Scientist: The target is phosphoribosyl-AMP cyclohydrolase: MDAVPLATPEEAWRIAKSLNYRHIGGTVVAVVQDVETGEVLMVGHMDPVAVVLTLTTGLAHYYSTSRKRIWLKGETSGHYQIVKEFRTDCDGDAVVLKVVQIGAACHTGARSCFSSPASFKIRLNRDA

The starting antibody Fv is: VH: EVTLKESGPALVKPTQTLTLTCTFSGFSPTNKRMDAGWIRQPPGKALEWLANIIVLNVKFYNPSLKNRLTISKDTSKNQVVLTMTNMDPVDTATYYCARLLDIYLSVWGQGTMVTVSS VL: DIQMTQSPSSLSASVGDRVTITCLASEDIMDYLAWYQQKPGKAPKLLIYAADKLQSGVPSRFSGSGSGTDYTLTISSLQPEDFATYYCQQYVIPPYTFGGGTKVEIK

Predicted structure:
């Protein structure tokens, strides 16, 4: 299974520079969705180079704010995210990545980090 | 520890195609990724980046080389291969392969000198 | 393309000297910069990545600094084995360009 670039390096750099990196570590927020189901798989951070790499490789790259380095999603596990759509929000401080998720998105083995065994799910309760 | 070794012809005639092979050895059990780049250095001159290949056959090429470059890998042989078409005497250089960590070049091969002359 | 300009192109210094090499990028590279050492007849060796992070096994007399477009490699006390040419490389966007090199010679 191969990834396909979404943009040339010049186009990717122009897009990356147009975003508003106002969150911790000089980043935008990335909301990652399964391209087929729409399920939110995880949330990550991207600096300008993570954006360029994601657009030019078609593979999701994130910026670790704690380690202050770029990482390729799946670099250790092989659970890569092949990006099919990159969409910016209205003020440019967040993006949506629609991906083909290889394997599990979460290190726990869950498809989504929001459906892992340790996650809480709280729903509106119509009756007390 | 990972080591890399380039192999290929020392002499190539103008217009011929150069094929260089980079062989990886010494992988740790927990990291067998073959993310690699090729770099060249003409005698007495600066380093020039040529191409990278990473996971899922994602490839990047130096656009100055006008589609003369093809990079591929053969995981069964632990090899990364660079092909460069239409060689010219100005392409005379030492050619290096190197392992990528993130994007920078963490471990380099010893290099192989390629002379292009008639 | 992002142009990388190194200065000086060469320098002579004595053992024990503090040596400073400058790398200028044509636009902000956000600390995505590596420094390599190349001794005569040998392959380059990674010294510094991410502008200021020392690669494992590299002596602490080497340090990197700078931000934005201006970056510096410093050798705090030059040793005989530090005879080499030093290259910077940006890794923000392809092509991943190198500086022209700085040759360090013993006076």
């Amino acid at each position: 299974m191969d990834a396909v670039p979404l943009a040339t390096p010049e186009e990717a750099w122009r897009i990356a520079k147009s975003l508003n990196y106002r969150h911790i570590g000089g980043t935008v927020v990335a909301v990652v969705q399964d391209v087929e189901t729409g399920e939110v798989l995880m949330v990550g951070h991207m600096d300008p180079v993570a954006v360029v790499l994601t657009l030019t490789t078609g593979l999701a790259h994130y910026y670790s704010t704690s380690r202050k380095r770029i990482w390729l999603k799946g670099e250790t596990s092989g659970h890569y995210q092949i990006v099919k759509e990159f969409r910016t929000d209205c003020d440019g401080d967040a993006v949506v990545l629609k991906v083909v998720q290889i394997g599990a998105a979460c290190h726990t083995g869950a498809r989504s980090c929001f459906s892992s065994p340790a996650s809480f799910k709280i729903r509106l309760n119509r009756d007390a | 520890e990972v080591t890399l070794k380039e192999s290929g012809p020392a002499l190539v005639k103008p217009t011929q195609t150069l094929t260089l092979t980079c062989t990886f050895s010494g992988f740790s059990p927990t990291n067998k990724r073959m993310d690699a780049g090729w770099i060249r250095q003409p005698p007495g001159k600066a380093l020039e980046w040529l191409a990278n290949i990473i996971v899922l056959n994602v490839k990047f090429y130096n656009p100055s080389l006008k589609n003369r470059l093809t990079i591929s890998k053969d995981t069964s042989k632990n090899q990364v291969v660079l092909t460069m078409t239409n060689m010219d005497p100005v392409d005379t250089a030492t050619y290096y392969c190197a392992r990528l960590l993130d994007i920078y070049l963490s471990v380099w091969g010893q290099g192989t000198m390629v002379t292009v002359s008639s | 393309d992002i142009q990388m300009t190194q200065s000086p192109s060469s320098l002579s210094a004595s053992v024990g000297d503090r040596v400073t090499i400058t790398c200028l990028a044509s636009e902000d590279i956000m600390d995505y910069l590596a420094w390599y050492q190349q001794k005569p007849g040998k392959a380059p060796k990674l010294l510094i990545y991410a502008a200021d992070k020392l690669q494992s096994g590299v002596p602490s007399r080497f340090s990197g600094s700078g931000s934005g477009t201006d970056y510096t490699l410093t050798i705090s006390s030059l040793q005989p084995e530090d005879f080499a040419t030093y290259y910077c490389q940006q890794y923000v966007i392809p092509p991943y360009t190198f500086g022209g090199g700085t040759k360090v010679e013993i006076k």

Where do they meet?

Colleague: Binder residues carry HC or LC, for heavy or light chain, and the rest are the target's; each chain is numbered sequentially. The LC covers helical residues P9, W13, P48, V49 and V52, while the HC reaches L53, T56, T57, L59, E75 and Y80. All structures and binding effects here are computed, not measured.

Scientist: HC R33 touches E75 and hydrogen-bonds to its backbone. What does HC R33N do?

Colleague: Predicted binding is reduced. Asparagine makes no lasting contact, probably because it is too short.

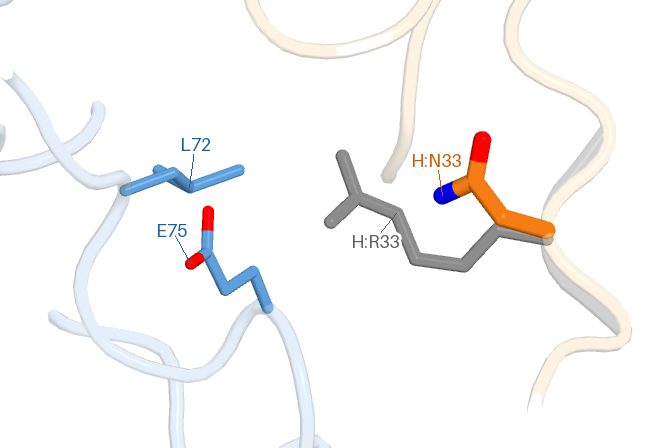
HC R33N near L72 and E75, with the old side chain gray, the new orange and target residues blue. Only one of the repeated predictions is pictured each time, with dashes for its possible hydrogen bonds; the text goes by what most predictions agree on, which may be fewer bonds.

Scientist: HC V55 rests against Y80. What about HC V55F?

Colleague: It ranks worse. The pose shifts and phenylalanine meets L72 and E75 instead, suggesting that the ring fits poorly beside Y80.

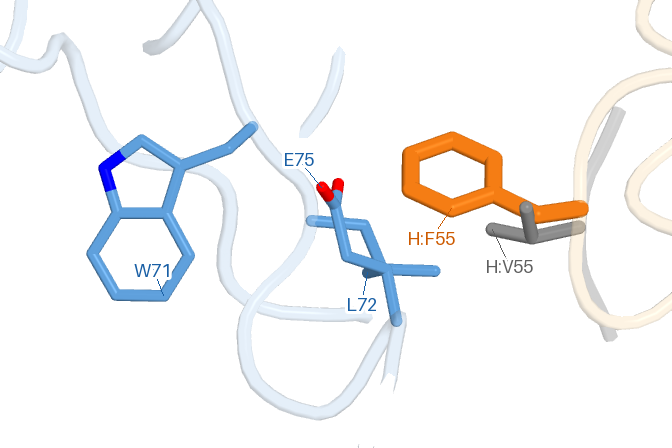
HC V55F near W71, L72 and E75, with the old binder overlaid on the new pose.

Scientist: And HC V55I at that Y80 contact, plus HC N57Y, where asparagine has no steady partner?

Colleague: That probably ranks worse. Isoleucine meets L72 and E75, and tyrosine meets L59. The pose shifts and HC L56 also leaves Y80, which may be the cost.

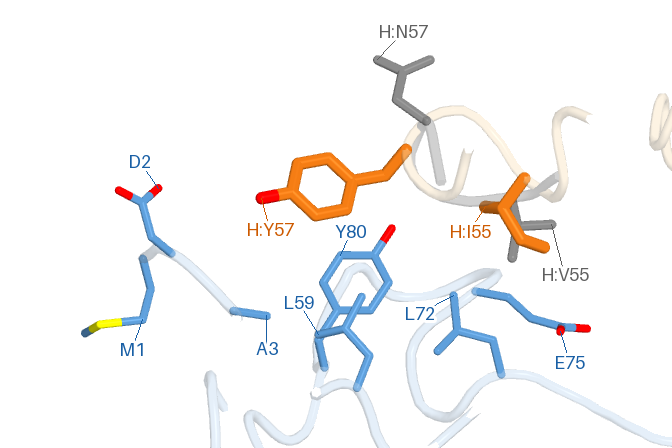
HC V55I and HC N57Y near L59, L72, E75 and Y80, with the old binder overlaid on the new pose.

Scientist: HC F60 touches T56 and T57, and LC M30 touches W13 and P48. How do HC F60H and LC M30F fare?

Colleague: Predicted binding is slightly improved, so this becomes the reference, the design that mutations are added to and compared with. Histidine hydrogen-bonds to the T56 backbone, while phenylalanine extends the nonpolar contact to V49. Either could help.

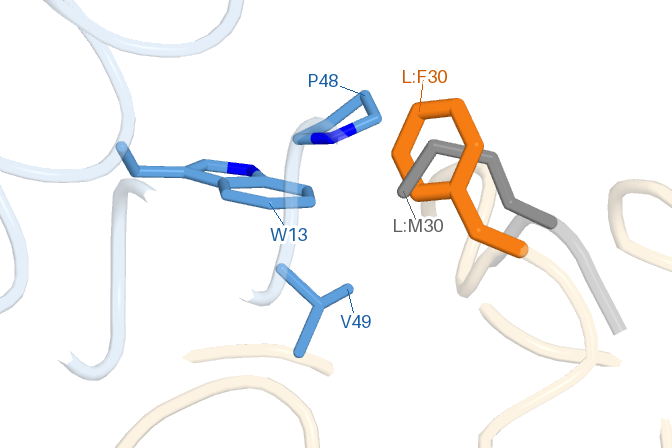
LC M30F beside W13, P48 and V49.

Scientist: What about HC V55I, at Y80, with HC H60S, at that backbone bond?

Colleague: The design is less likely to bind, by the model. Isoleucine touches L59, L72 and Y80, but serine loses T56 and HC R33 leaves E75. Those losses may outweigh the added packing.

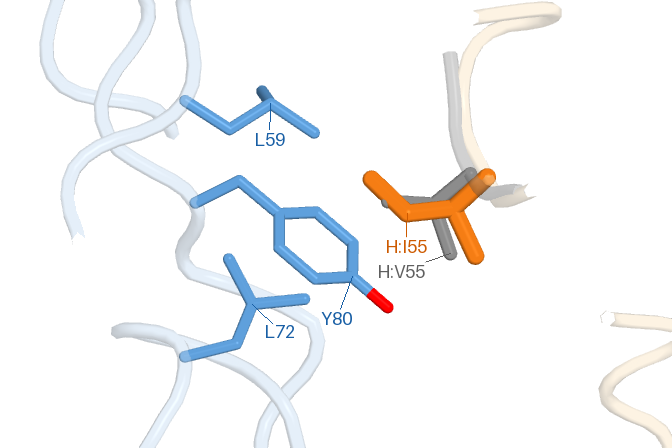
HC V55I beside L59, L72 and Y80.

Scientist: Suppose HC H60S comes with HC V58I, where valine touches A3, T57 and L59?

Colleague: Predicted binding is about unchanged, and the reference stays. Isoleucine keeps A3 and T57, and serine again loses T56. This points to HC V55I as the likelier problem in the previous design.

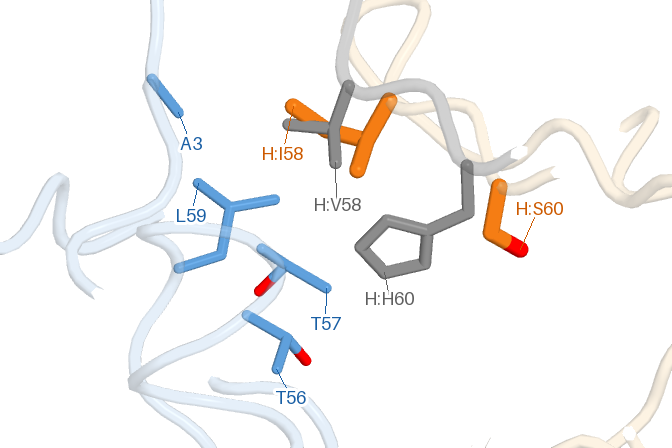
HC V58I and HC H60S near A3, T56, T57 and L59.

Scientist: HC I103 lies against L53, and LC P94 against P9. What follows from HC I103Y and LC P94F?

Colleague: The pair is predicted to boost binding and joins the reference. Both contacts persist, and tyrosine also touches and hydrogen-bonds to H61. Its ring and hydroxyl plausibly suit this partly polar patch, though either mutation could be responsible.

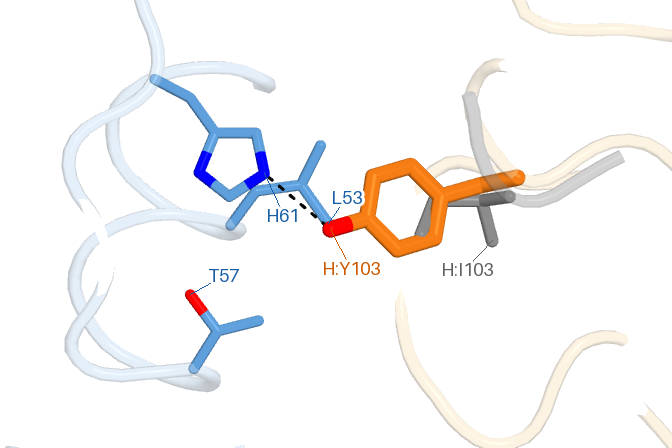
HC I103Y beside L53, T57 and H61.

Scientist: HC D102 forms a salt bridge with R69 but sits near the like-charged E75, and LC V92 touches W13 and V49. What about HC D102Q with LC V92L?

Colleague: It ranks about the same and is not kept. Glutamine only grazes E75, and leucine trades V49 for L53. Losing both attraction and repulsion may even out.

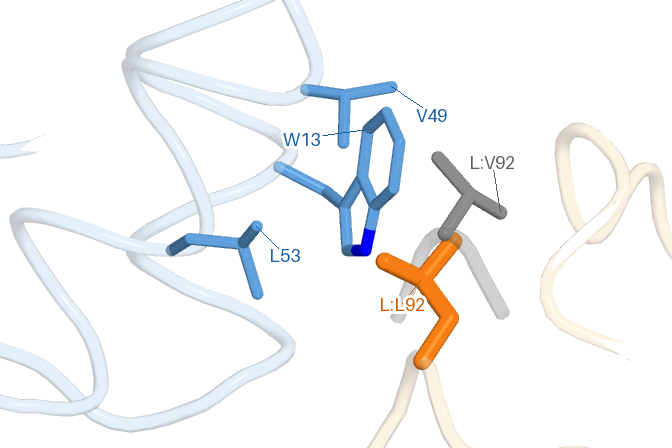
LC V92L among W13, V49 and L53.

Scientist: HC H60 now touches T57 and still bonds to the T56 backbone. What does HC H60S do alone?

Colleague: Predicted binding is essentially unchanged, so histidine stays. Serine has no stable contact, while LC K53 gains hydrogen bonds to the R67 and K68 backbones. The histidine bond seems dispensable or readily offset.

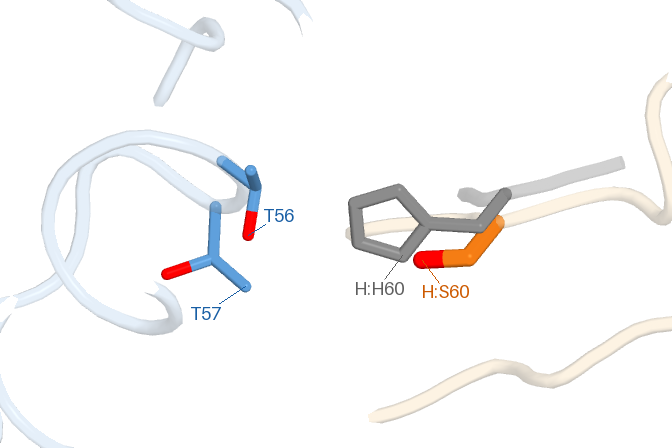
HC H60S near T56 and T57.

Scientist: And HC D102R, at the R69 salt bridge, with LC F94L, at P9?

Colleague: Together they are predicted to diminish binding. Arginine lies against the positive R69, and leucine still touches P9. Charge repulsion is a plausible cause, as is losing the ring.

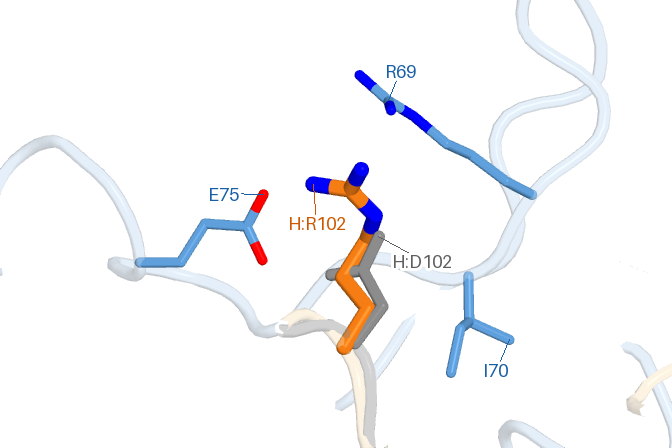
HC D102R near R69, I70 and E75.

Scientist: HC L56 touches D2, L59, Y80 and I82, with a backbone bond to A3. What about HC L56N plus LC V92I, at the W13 and V49 contact?

Colleague: The design ranks far worse. Asparagine keeps A3 and L59 and bonds to the M1 backbone, but loses Y80 and I82. Isoleucine touches only L53, and the R69 salt bridge goes. Lost hydrophobic packing on either chain could explain it.

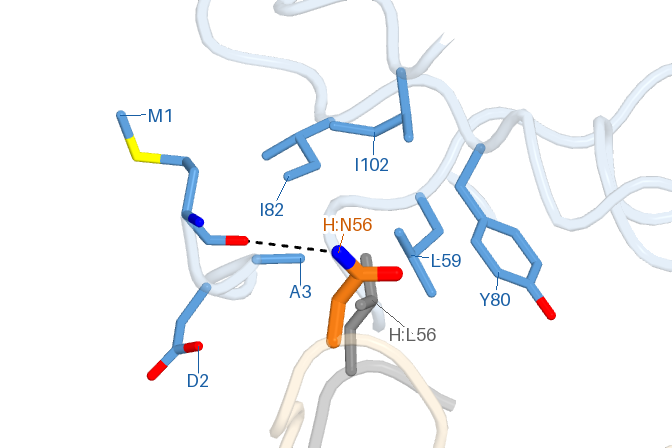
HC L56N near M1, A3, L59, Y80 and I82.

Scientist: HC I54 only brushes T57 and L59, while HC V55 meets Y80. How about HC I54F with HC V55W?

Colleague: Predicted binding is greatly reduced. Phenylalanine finds no steady partner. Tryptophan keeps Y80, but HC L56 loses I82 and its A3 bond, so the added bulk may distort this loop.

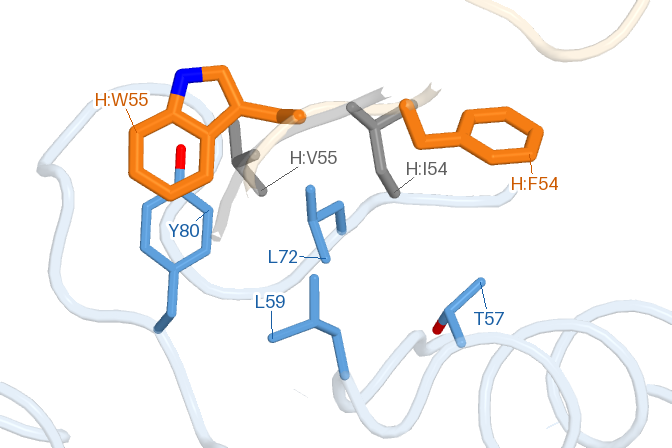
HC I54F and HC V55W near T57, L59, L72 and Y80.

Scientist: What about HC L56H, in that patch around Y80, with LC I93V, where isoleucine touches P9, W13 and V52?

Colleague: It ranks about level, and the reference stands. Valine keeps those contacts. Histidine bonds to the M1 backbone and retains D2, A3, L59 and Y80, so its ring may supply packing that asparagine cannot.

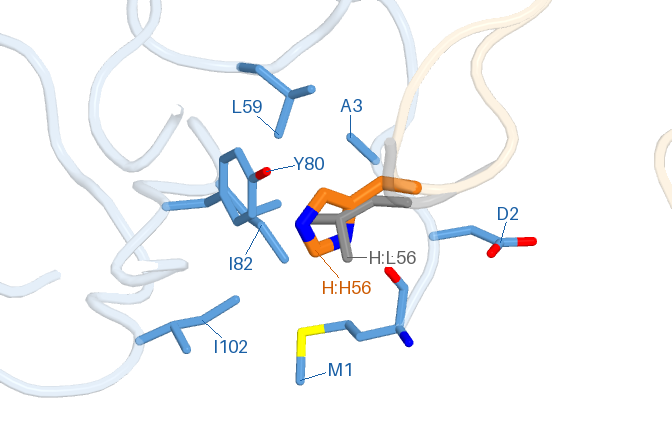
HC L56H near M1, D2, A3, L59 and Y80.

Scientist: In this reference, HC R33 only skims L72, E75 and Y80. What does HC R33N do here?

Colleague: Predicted binding is about unchanged, and arginine stays. Asparagine again lacks a partner, but unlike in the starting design, arginine apparently has little to lose.

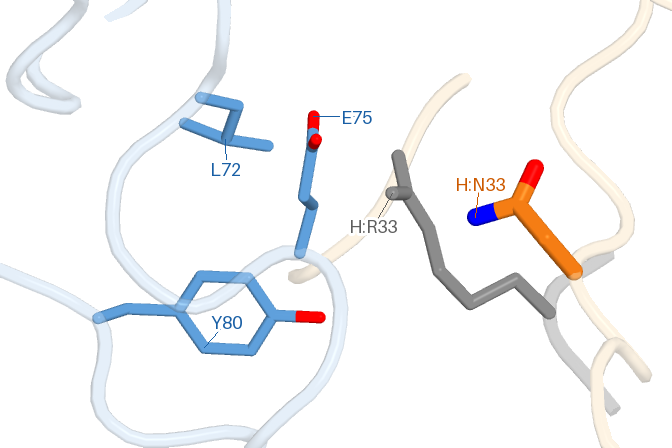
HC R33N near L72, E75 and Y80.

Scientist: HC N57 hydrogen-bonds to D2, and HC Y103 engages L53 and H61. What about HC N57R with HC Y103V?

Colleague: This design is far less likely to bind, by the model. Arginine hardly reaches D2, valine keeps only L53, and HC L56 leaves L59 and Y80. The lost hydrogen bonds and packing probably matter, but the mutations' shares are unclear.

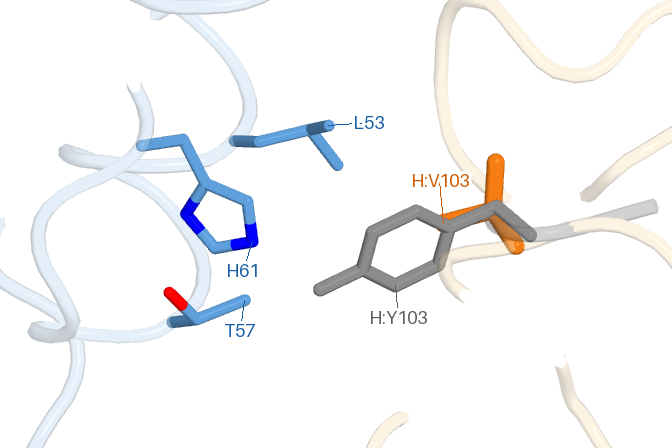
HC Y103V beside L53, T57 and H61.

Scientist: LC Y32 hydrogen-bonds to D47 and touches D47, V49 and I70. What does LC Y32R do?

Colleague: Predicted binding is improved, and the mutation enters the reference. Arginine touches only V49. Elsewhere, HC L56 gains the target's I102, and HC D102 loses both its R69 bridge and its closeness to E75. These contacts do not clearly explain the gain.

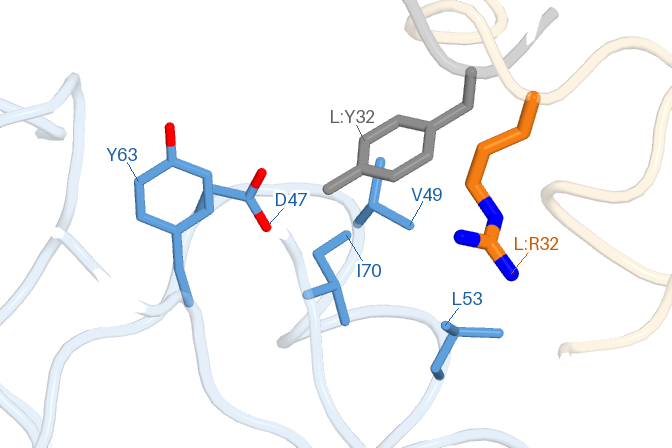
LC Y32R near D47, V49, L53, Y63 and I70.

Scientist: And HC V55M, at Y80, with LC I93M, at P9, W13 and V52?

Colleague: It ranks worse. HC M55 adds L59 and L72, while LC M93 trades V52 for E10. LC F30 loses P48 and LC R32 loses V49. Flexible methionines may seat less well than the branched residues.

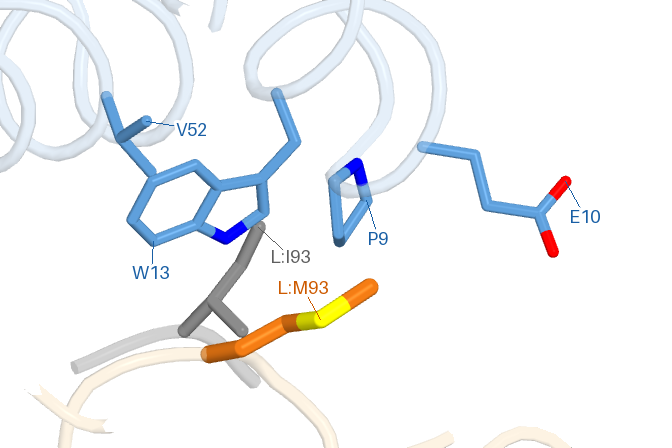
LC I93M near P9, E10, W13 and V52.

Scientist: Which design is best overall?

Colleague: The one with HC F60H, HC I103Y, LC M30F, LC Y32R and LC P94F. It ranks far better than the start, and its interface is predicted with confidence: VH: EVTLKESGPALVKPTQTLTLTCTFSGFSPTNKRMDAGWIRQPPGKALEWLANIIVLNVKHYNPSLKNRLTISKDTSKNQVVLTMTNMDPVDTATYYCARLLDYYLSVWGQGTMVTVSS VL: DIQMTQSPSSLSASVGDRVTITCLASEDIFDRLAWYQQKPGKAPKLLIYAADKLQSGVPSRFSGSGSGTDYTLTISSLQPEDFATYYCQQYVIFPYTFGGGTKVEIK

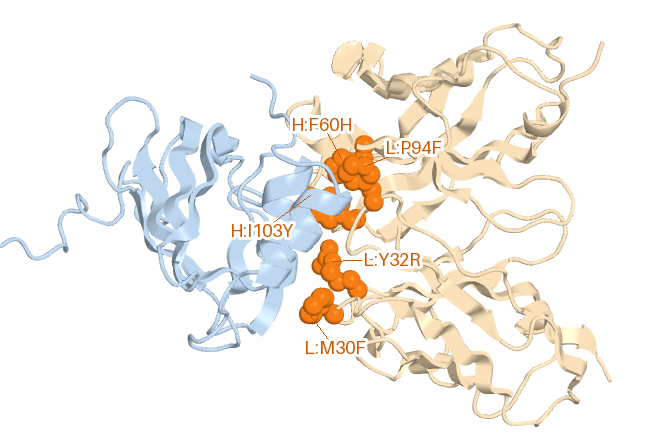
The final complex, target pale blue and binder pale orange, with side chains that differ from the start as orange spheres.

Scientist: What does this target want from a binder?

Colleague: The predictions favor nonpolar side chains at LC 30, 92, 93 and 94, covering the helical surface around P9, W13 and V49. Beside them, LC E27 pairs with K17, and arginine is preferred to tyrosine at LC 32.

On the HC, they favor a small valine at 55 against Y80, a residue that packs well at 56, such as leucine, and valine at 58 against T57 and L59. HC N57 and HC Y103 supply hydrogen bonds to D2 and H61. HC 60 tolerates serine, while the value of HC R33 depends on the surrounding design.

They argue against larger residues at HC 55. Less certainly, since the evidence comes from paired mutations, they also argue against asparagine at HC 56, arginine at HC 57, valine at HC 103, and a positive charge at HC 102 facing R69.